Side-chain replacements in a nanobody against a Corynebacterium hydrolase

The target is a HAD family hydrolase from Corynebacterium: MPEERAMELFQVYLKHYADSWRAYPDAVDALRRALATSATVGIFTNGAQDLQKDKLVRTGLWDDRLVMFATAQLGAAKPQPASYAAVLERLALPAESVLVIGDSLRNDVLGSRAAGMHAIHLDRTGAGEVASLREIEFA

The starting nanobody, numbered sequentially along its chain, is: QWQLVESGGGLVQAGGSLRLSCTASGFTDNDYVGGWYRQTAGNEREWVAFIDKNGITTYADSVKGRFTISRDNAKNTVYLQMNSLKPEDTAVYYCAAYDVRRVTWSWGQGTPVTVSS

The predicted pose of the binder on its target:
Amino acid sequence: MPEERAMELFQVYLKHYADSWRAYPDAVDALRRALATSATVGIFTNGAQDLQKDKLVRTGLWDDRLVMFATAQLGAAKPQPASYAAVLERLALPAESVLVIGDSLRNDVLGSRAAGMHAIHLDRTGAGEVASLREIEFA
Amino acid sequence: QWQLVESGGGLVQAGGSLRLSCTASGFTDNDYVGGWYRQTAGNEREWVAFIDKNGITTYADSVKGRFTISRDNAKNTVYLQMNSLKPEDTAVYYCAAYDVRRVTWSWGQGTPVTVSS
């Protein structure tokens, strides 16, 4: 039987609240749980790496073990197919070993699946596959 | 764990059609992403199609317009309708089910498809 392969890629969701930026409470715990596995854990985000990293640091989500896949540095933005291809090239892994968790149906879920990756649609209103990152059991 | 059983493979002439089925046992819900992969000898497994619990589909470029993935949640079954088959479609076809909450794939044993010219 084929062995299961897991390679996890997180899209961190930040929420602006009043005069500050803050992370959703479940994102901090989910990143910690994912980093406790043997998988490479990364942030796949549209935008510039330094700006997105600053947001993660300010919100307490950054960990030095995280790998940044910022689309300004990749040369293509989600949902362009080239953005997912660039991530796979840098990971040097088959698409079936990569999981993307994100809240954008178009950018995170459908685009990633069209590249052959696995994806989970996070929609906090309940219209997605999970409503909270707490629902995910990282192996 | 989940058990996935594929059926419907076989020998078919180019231009013909086949319908593959994948029935999951051991599941009591439909909270998974269903998929099909295929593999030729000496090559890595190639992704073919996905369908989520809401029926949203995605396809590899090589099969768009010819293959249709669908699911019957009441029967816990995922289908792959393969039309306009080409010799290049010859492969062992694997059903896969992705457990969203446990972040794991379950794989079937595969069903061979041979497309003769």

All structures and rankings here come from prediction, not from measurement.

Q: What does R102G, in the nanobody's CDR3, do to the starting design?

A: The mutant ranks worse than this parent sequence. Arg102 forms a salt bridge with the target's Glu137, and with glycine there is no reliable model of the complex. Losing the charge or loosening the loop may be responsible.

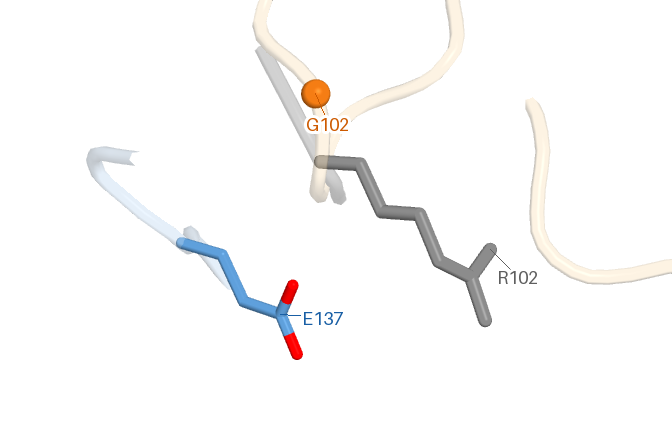
R102G beside Glu137, with the old side chain in gray, the new residue in orange and the target in blue. Here and below, any dashes link polar atoms that lie close in one sampled model; the description keeps to bonds found in a majority of the models.

Q: How does K53S, in CDR2, fare?

A: It underperforms in silico. Lys53 rests against the target's Glu129. The mutant cannot be placed with confidence, but serine is plausibly too short to keep that contact.

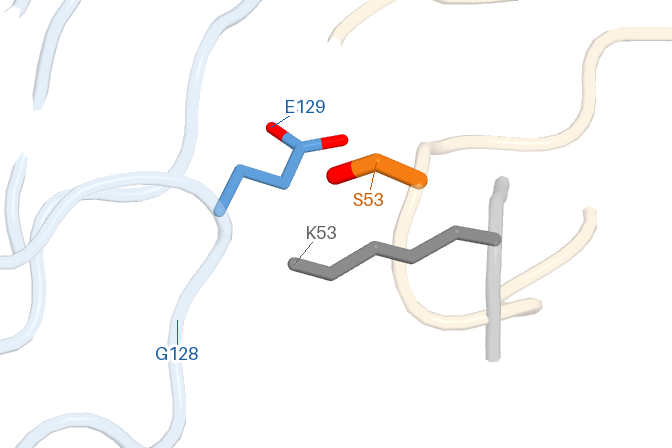
K53S with target residues Gly128 and Glu129.

Q: What follows from R101K, in CDR3?

A: The design ranks worse. Arg101 makes a salt bridge to target Glu135, a hydrogen bond to the backbone of Glu129, and a backbone-to-backbone hydrogen bond with Glu137. Lysine's contacts are uncertain. Since it keeps the positive charge, arginine's reach or its branched hydrogen-bonding tip may be what matters.

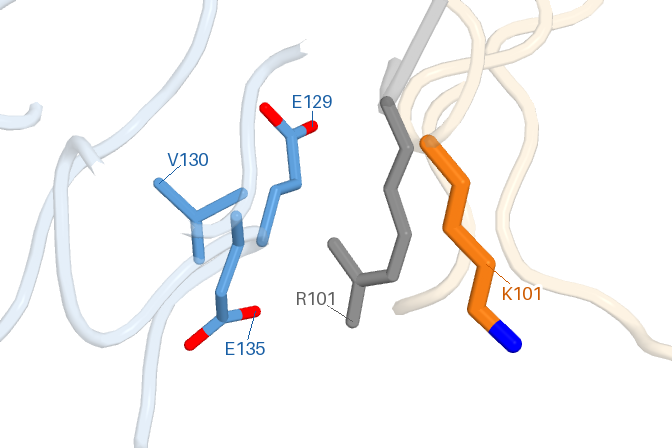
R101K laid onto the parent's pose, with target Glu129, Val130 and Glu135.

Q: How does F50W, in CDR2, compare with the parent sequence?

A: It ranks worse. Phe50 lies against the target's Arg113, Gly116 and His118. Tryptophan yields no dependable arrangement, perhaps because its larger ring system crowds this spot.

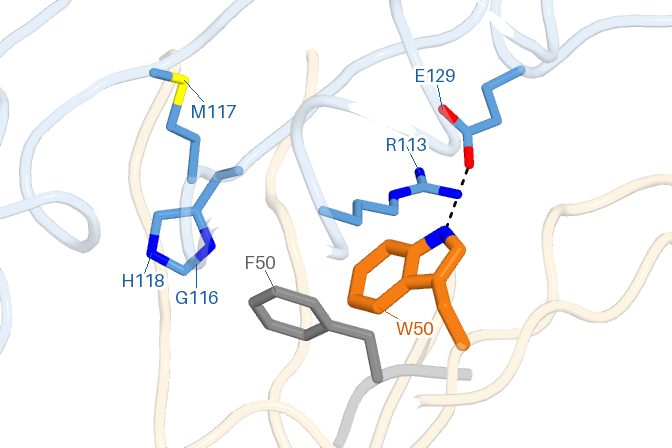
F50W among target Arg113, Gly116, Met117, His118 and Glu129.

Q: What happens with R101L?

A: This mutant underperforms in silico, and its position on the target is unresolved. Leucine's nonpolar side chain cannot reproduce Arg101's bonds to target Glu135 and Glu129, so it probably suits this acidic patch poorly.

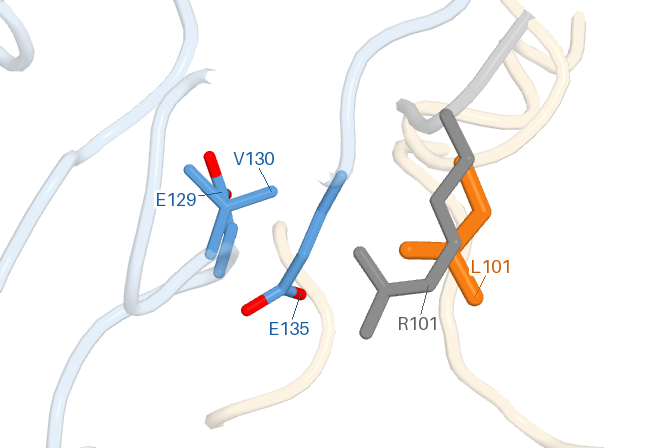
R101L overlaid on the parent's pose, near target Glu129, Val130 and Glu135.

Q: Where does R102K rank?

A: It comes out about level with the parent sequence, which is retained. Lys102 makes the same salt bridge to target Glu137 as arginine does. Together with the glycine result, this suggests that either long, positive side chain serves here.

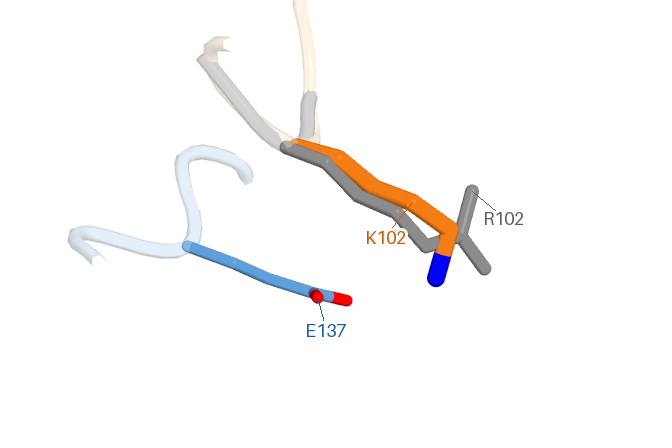
R102K beside the target's Glu137.

Q: What is the effect of D31N, in CDR1?

A: The mutant outperforms the start in silico and becomes the parent sequence. Asp31 has no lasting contact with the target, whereas Asn31 sits against the target's loop residue Glu129 and hydrogen-bonds to its backbone. The amide supplies a donor that aspartate lacks, and removing a negative charge probably eases the approach to glutamate. Elsewhere, the nanobody's Lys53 gains a hydrogen bond to the backbone of target Gly128, while its Tyr98 loses contact with target His118.

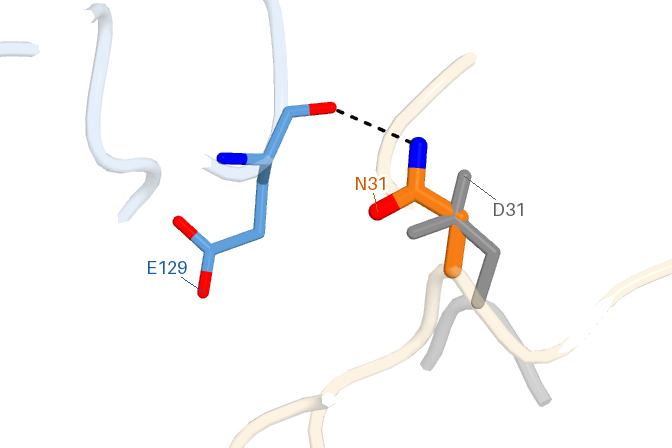
D31N beside the target's Glu129.

Q: How does N31K, at the same position, fare?

A: It ranks far worse than the new parent sequence. Asn31's bond to the backbone of target Glu129 gives way to a complex too uncertain to read. A positive charge might seem suited to a nearby glutamate, but the position appears to prefer a short, neutral amide.

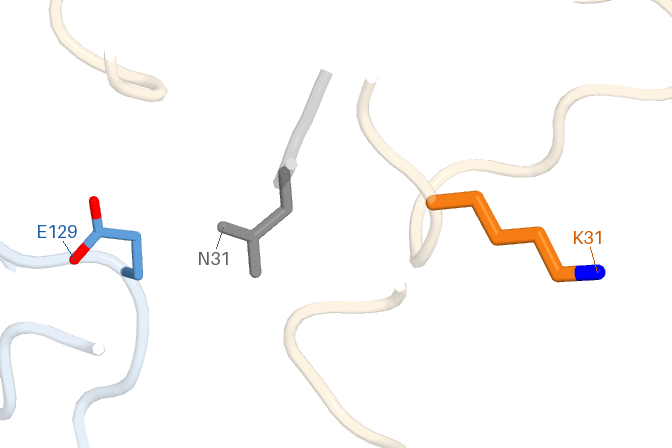
N31K laid onto the parent's pose, with target Glu129.

Q: What does N54V do in CDR2?

A: The replacement underperforms in silico. Asn54 hydrogen-bonds to the backbone of target Ala127, in the same loop as Glu129. No trustworthy placement emerges with valine, whose inability to make that side-chain bond is a likely cause.

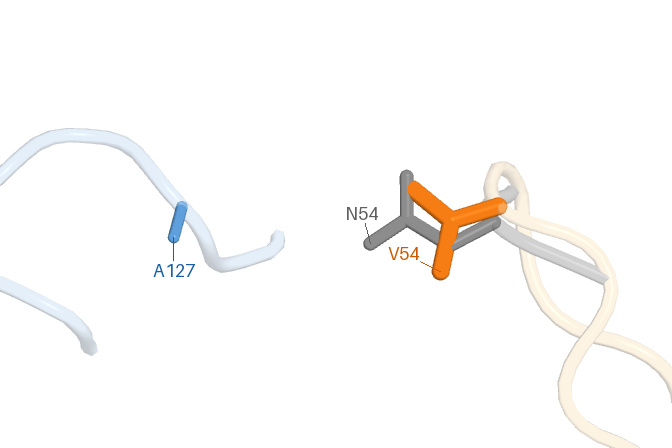
N54V beside the target's Ala127.

Q: What comes of D52F, also in CDR2?

A: The design ranks far worse. Asp52 forms a salt bridge with target Arg113, although it also lies near the like-charged Glu129. The mutant's contacts cannot be established. Presumably the lost charge pair and added bulk outweigh any relief from repulsion.

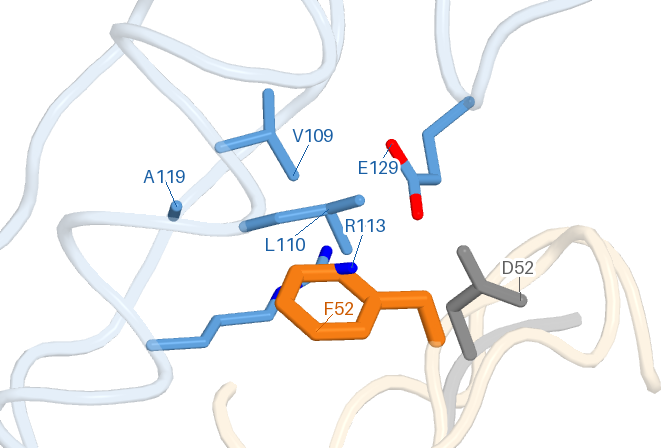
D52F overlaid on the parent's pose, with target Val109, Leu110, Arg113, Ala119 and Glu129.

Q: And D52R?

A: It too underperforms by a wide margin in silico, with no convincing docked structure. Arginine could in principle pair with target Glu129, but it puts a positive charge where Asp52 pairs with Arg113. Both replacements point to that salt bridge as the more important relationship.

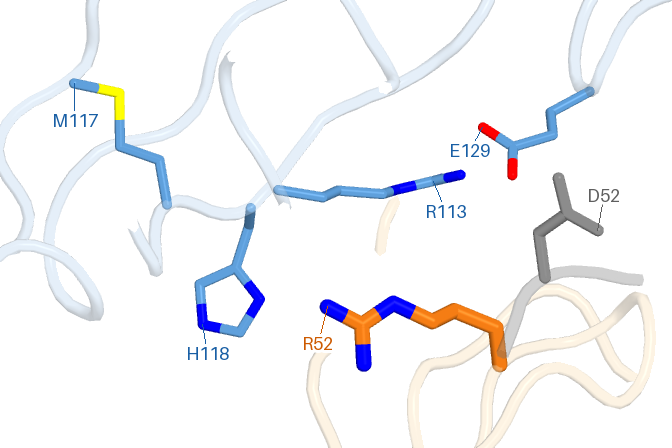
D52R with target Arg113, Met117, His118 and Glu129.

Q: How does T58Y, in CDR2, compare?

A: The mutant ranks worse. Thr58 leans on Arg113 in a target helix. Where tyrosine would settle is unclear, but its ring may be too bulky for that space.

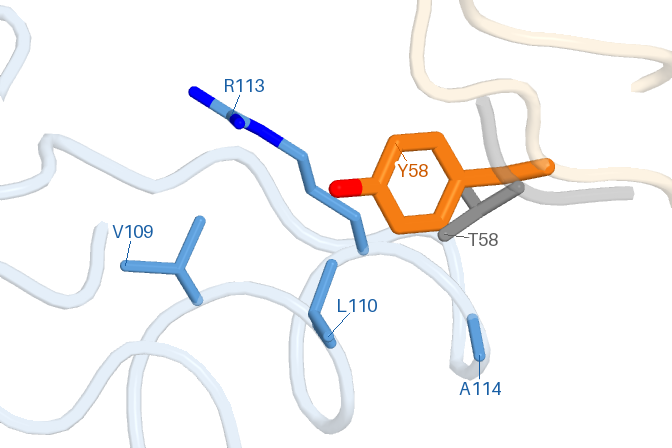
T58Y near target Val109, Leu110, Arg113 and Ala114.

Q: What happens with R101N?

A: It ranks far worse, and its binding geometry is undetermined. In the current parent sequence, Arg101's only steady contact is the backbone-to-backbone hydrogen bond with target Glu137. Asparagine could make that bond too, so the contacts do not explain the drop.

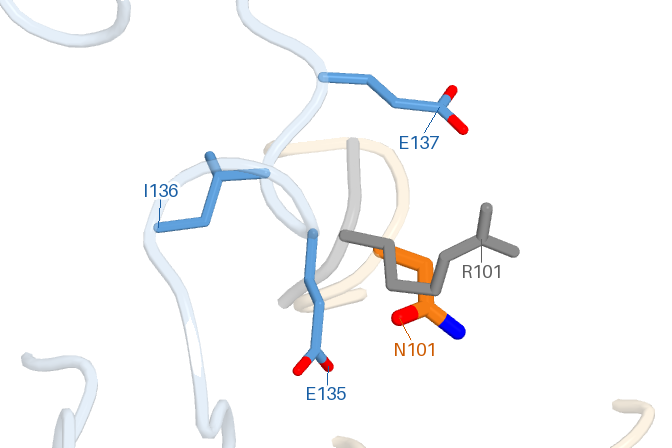
R101N laid onto the parent's pose, with target Glu135, Ile136 and Glu137.

Q: Where does Y98T, in CDR3, rank?

A: It roughly ties with the parent sequence and is not carried forward. Tyr98 packs against target Leu99 and Ile120, while Thr98 instead hydrogen-bonds to His118. The nanobody also gains a hydrogen bond from Tyr37 to the backbone of target Gly116, and its Thr58 and Trp105 now touch target Leu110 and Ser97, respectively. These gains may offset the lost ring.

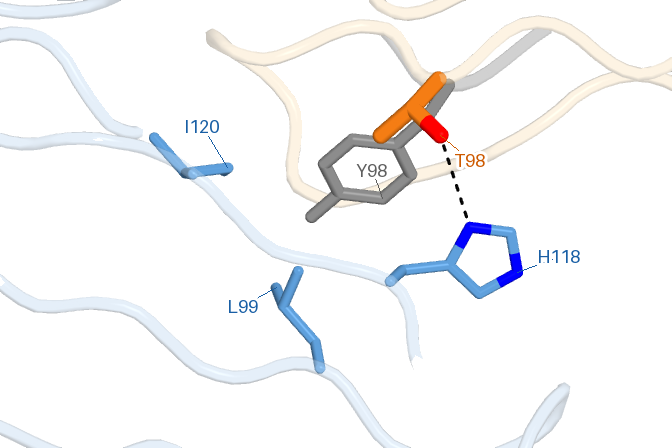
Y98T with target Leu99, His118 and Ile120.

Q: What is the effect of V103Y, in CDR3?

A: The mutant underperforms heavily in silico. Val103 nestles against the target's hydrophobic Leu99, Ile136 and Phe138. The tyrosine version finds no clear fit, possibly because a large ring with a polar tip cannot sit where compact valine does.

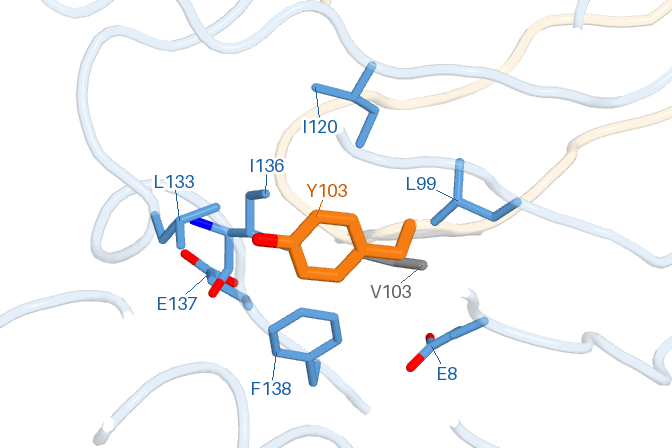
V103Y overlaid on the parent's pose, with target residues including Leu99, Ile120, Ile136 and Phe138.

Q: How does Y98F fare?

A: It ranks far better and becomes the parent sequence. Phe98 keeps tyrosine's contacts with Leu99 and Ile120 and regains His118, all on target strands. Only a hydroxyl is removed, so this largely nonpolar surface seems to prefer a plain ring to either tyrosine or the small, polar threonine.

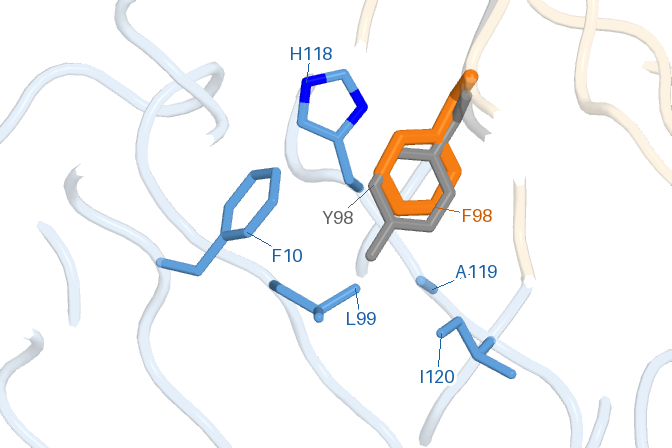
Y98F among target Phe10, Leu99, His118, Ala119 and Ile120.

The best design overall carries D31N and Y98F. It ranks far better than the start, and its interface is predicted with moderate confidence: QWQLVESGGGLVQAGGSLRLSCTASGFTDNNYVGGWYRQTAGNEREWVAFIDKNGITTYADSVKGRFTISRDNAKNTVYLQMNSLKPEDTAVYYCAAFDVRRVTWSWGQGTPVTVSS

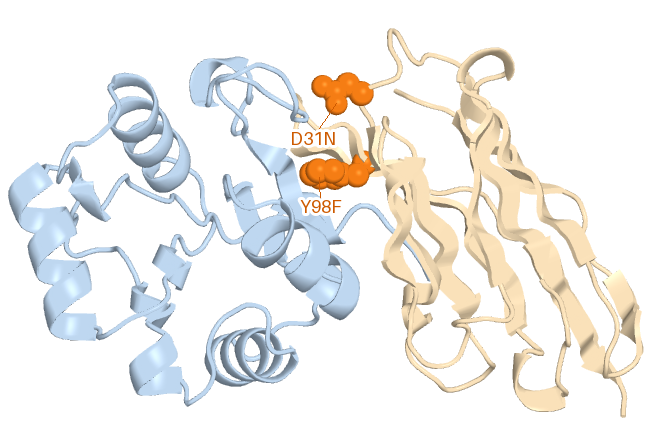
The final complex, with the target in pale blue, the nanobody in pale orange and the D31N and Y98F side chains as orange spheres.

Against the target's strand residues Leu99, His118 and Ile120, the predictions favor nonpolar side chains of the right size: the nanobody's Phe98, Phe50 and Val103. Its Val100 and Trp105 also touch this surface, and framework residues Tyr37 and Trp47 meet target helices, though none of these four is tested by replacement.

At the polar sites, the predictions favor a neutral amide at nanobody position 31, along with Lys53 and Asn54, for the target loop from Ala127 to Glu129. Target Arg113 is best served by acidic Asp52 and compact Thr58. Near target Glu135 and Glu137, position 101 prefers arginine to every alternative tried, while 102 accepts arginine or lysine, although neither 102 nor 54 keeps a steady contact in the final model.

The rankings argue against larger aromatics at nanobody positions 50, 58 and 103, against either charge at 31, against removing or reversing the charge at 52, and against trimming away the basic side chains at 53, 101 and 102.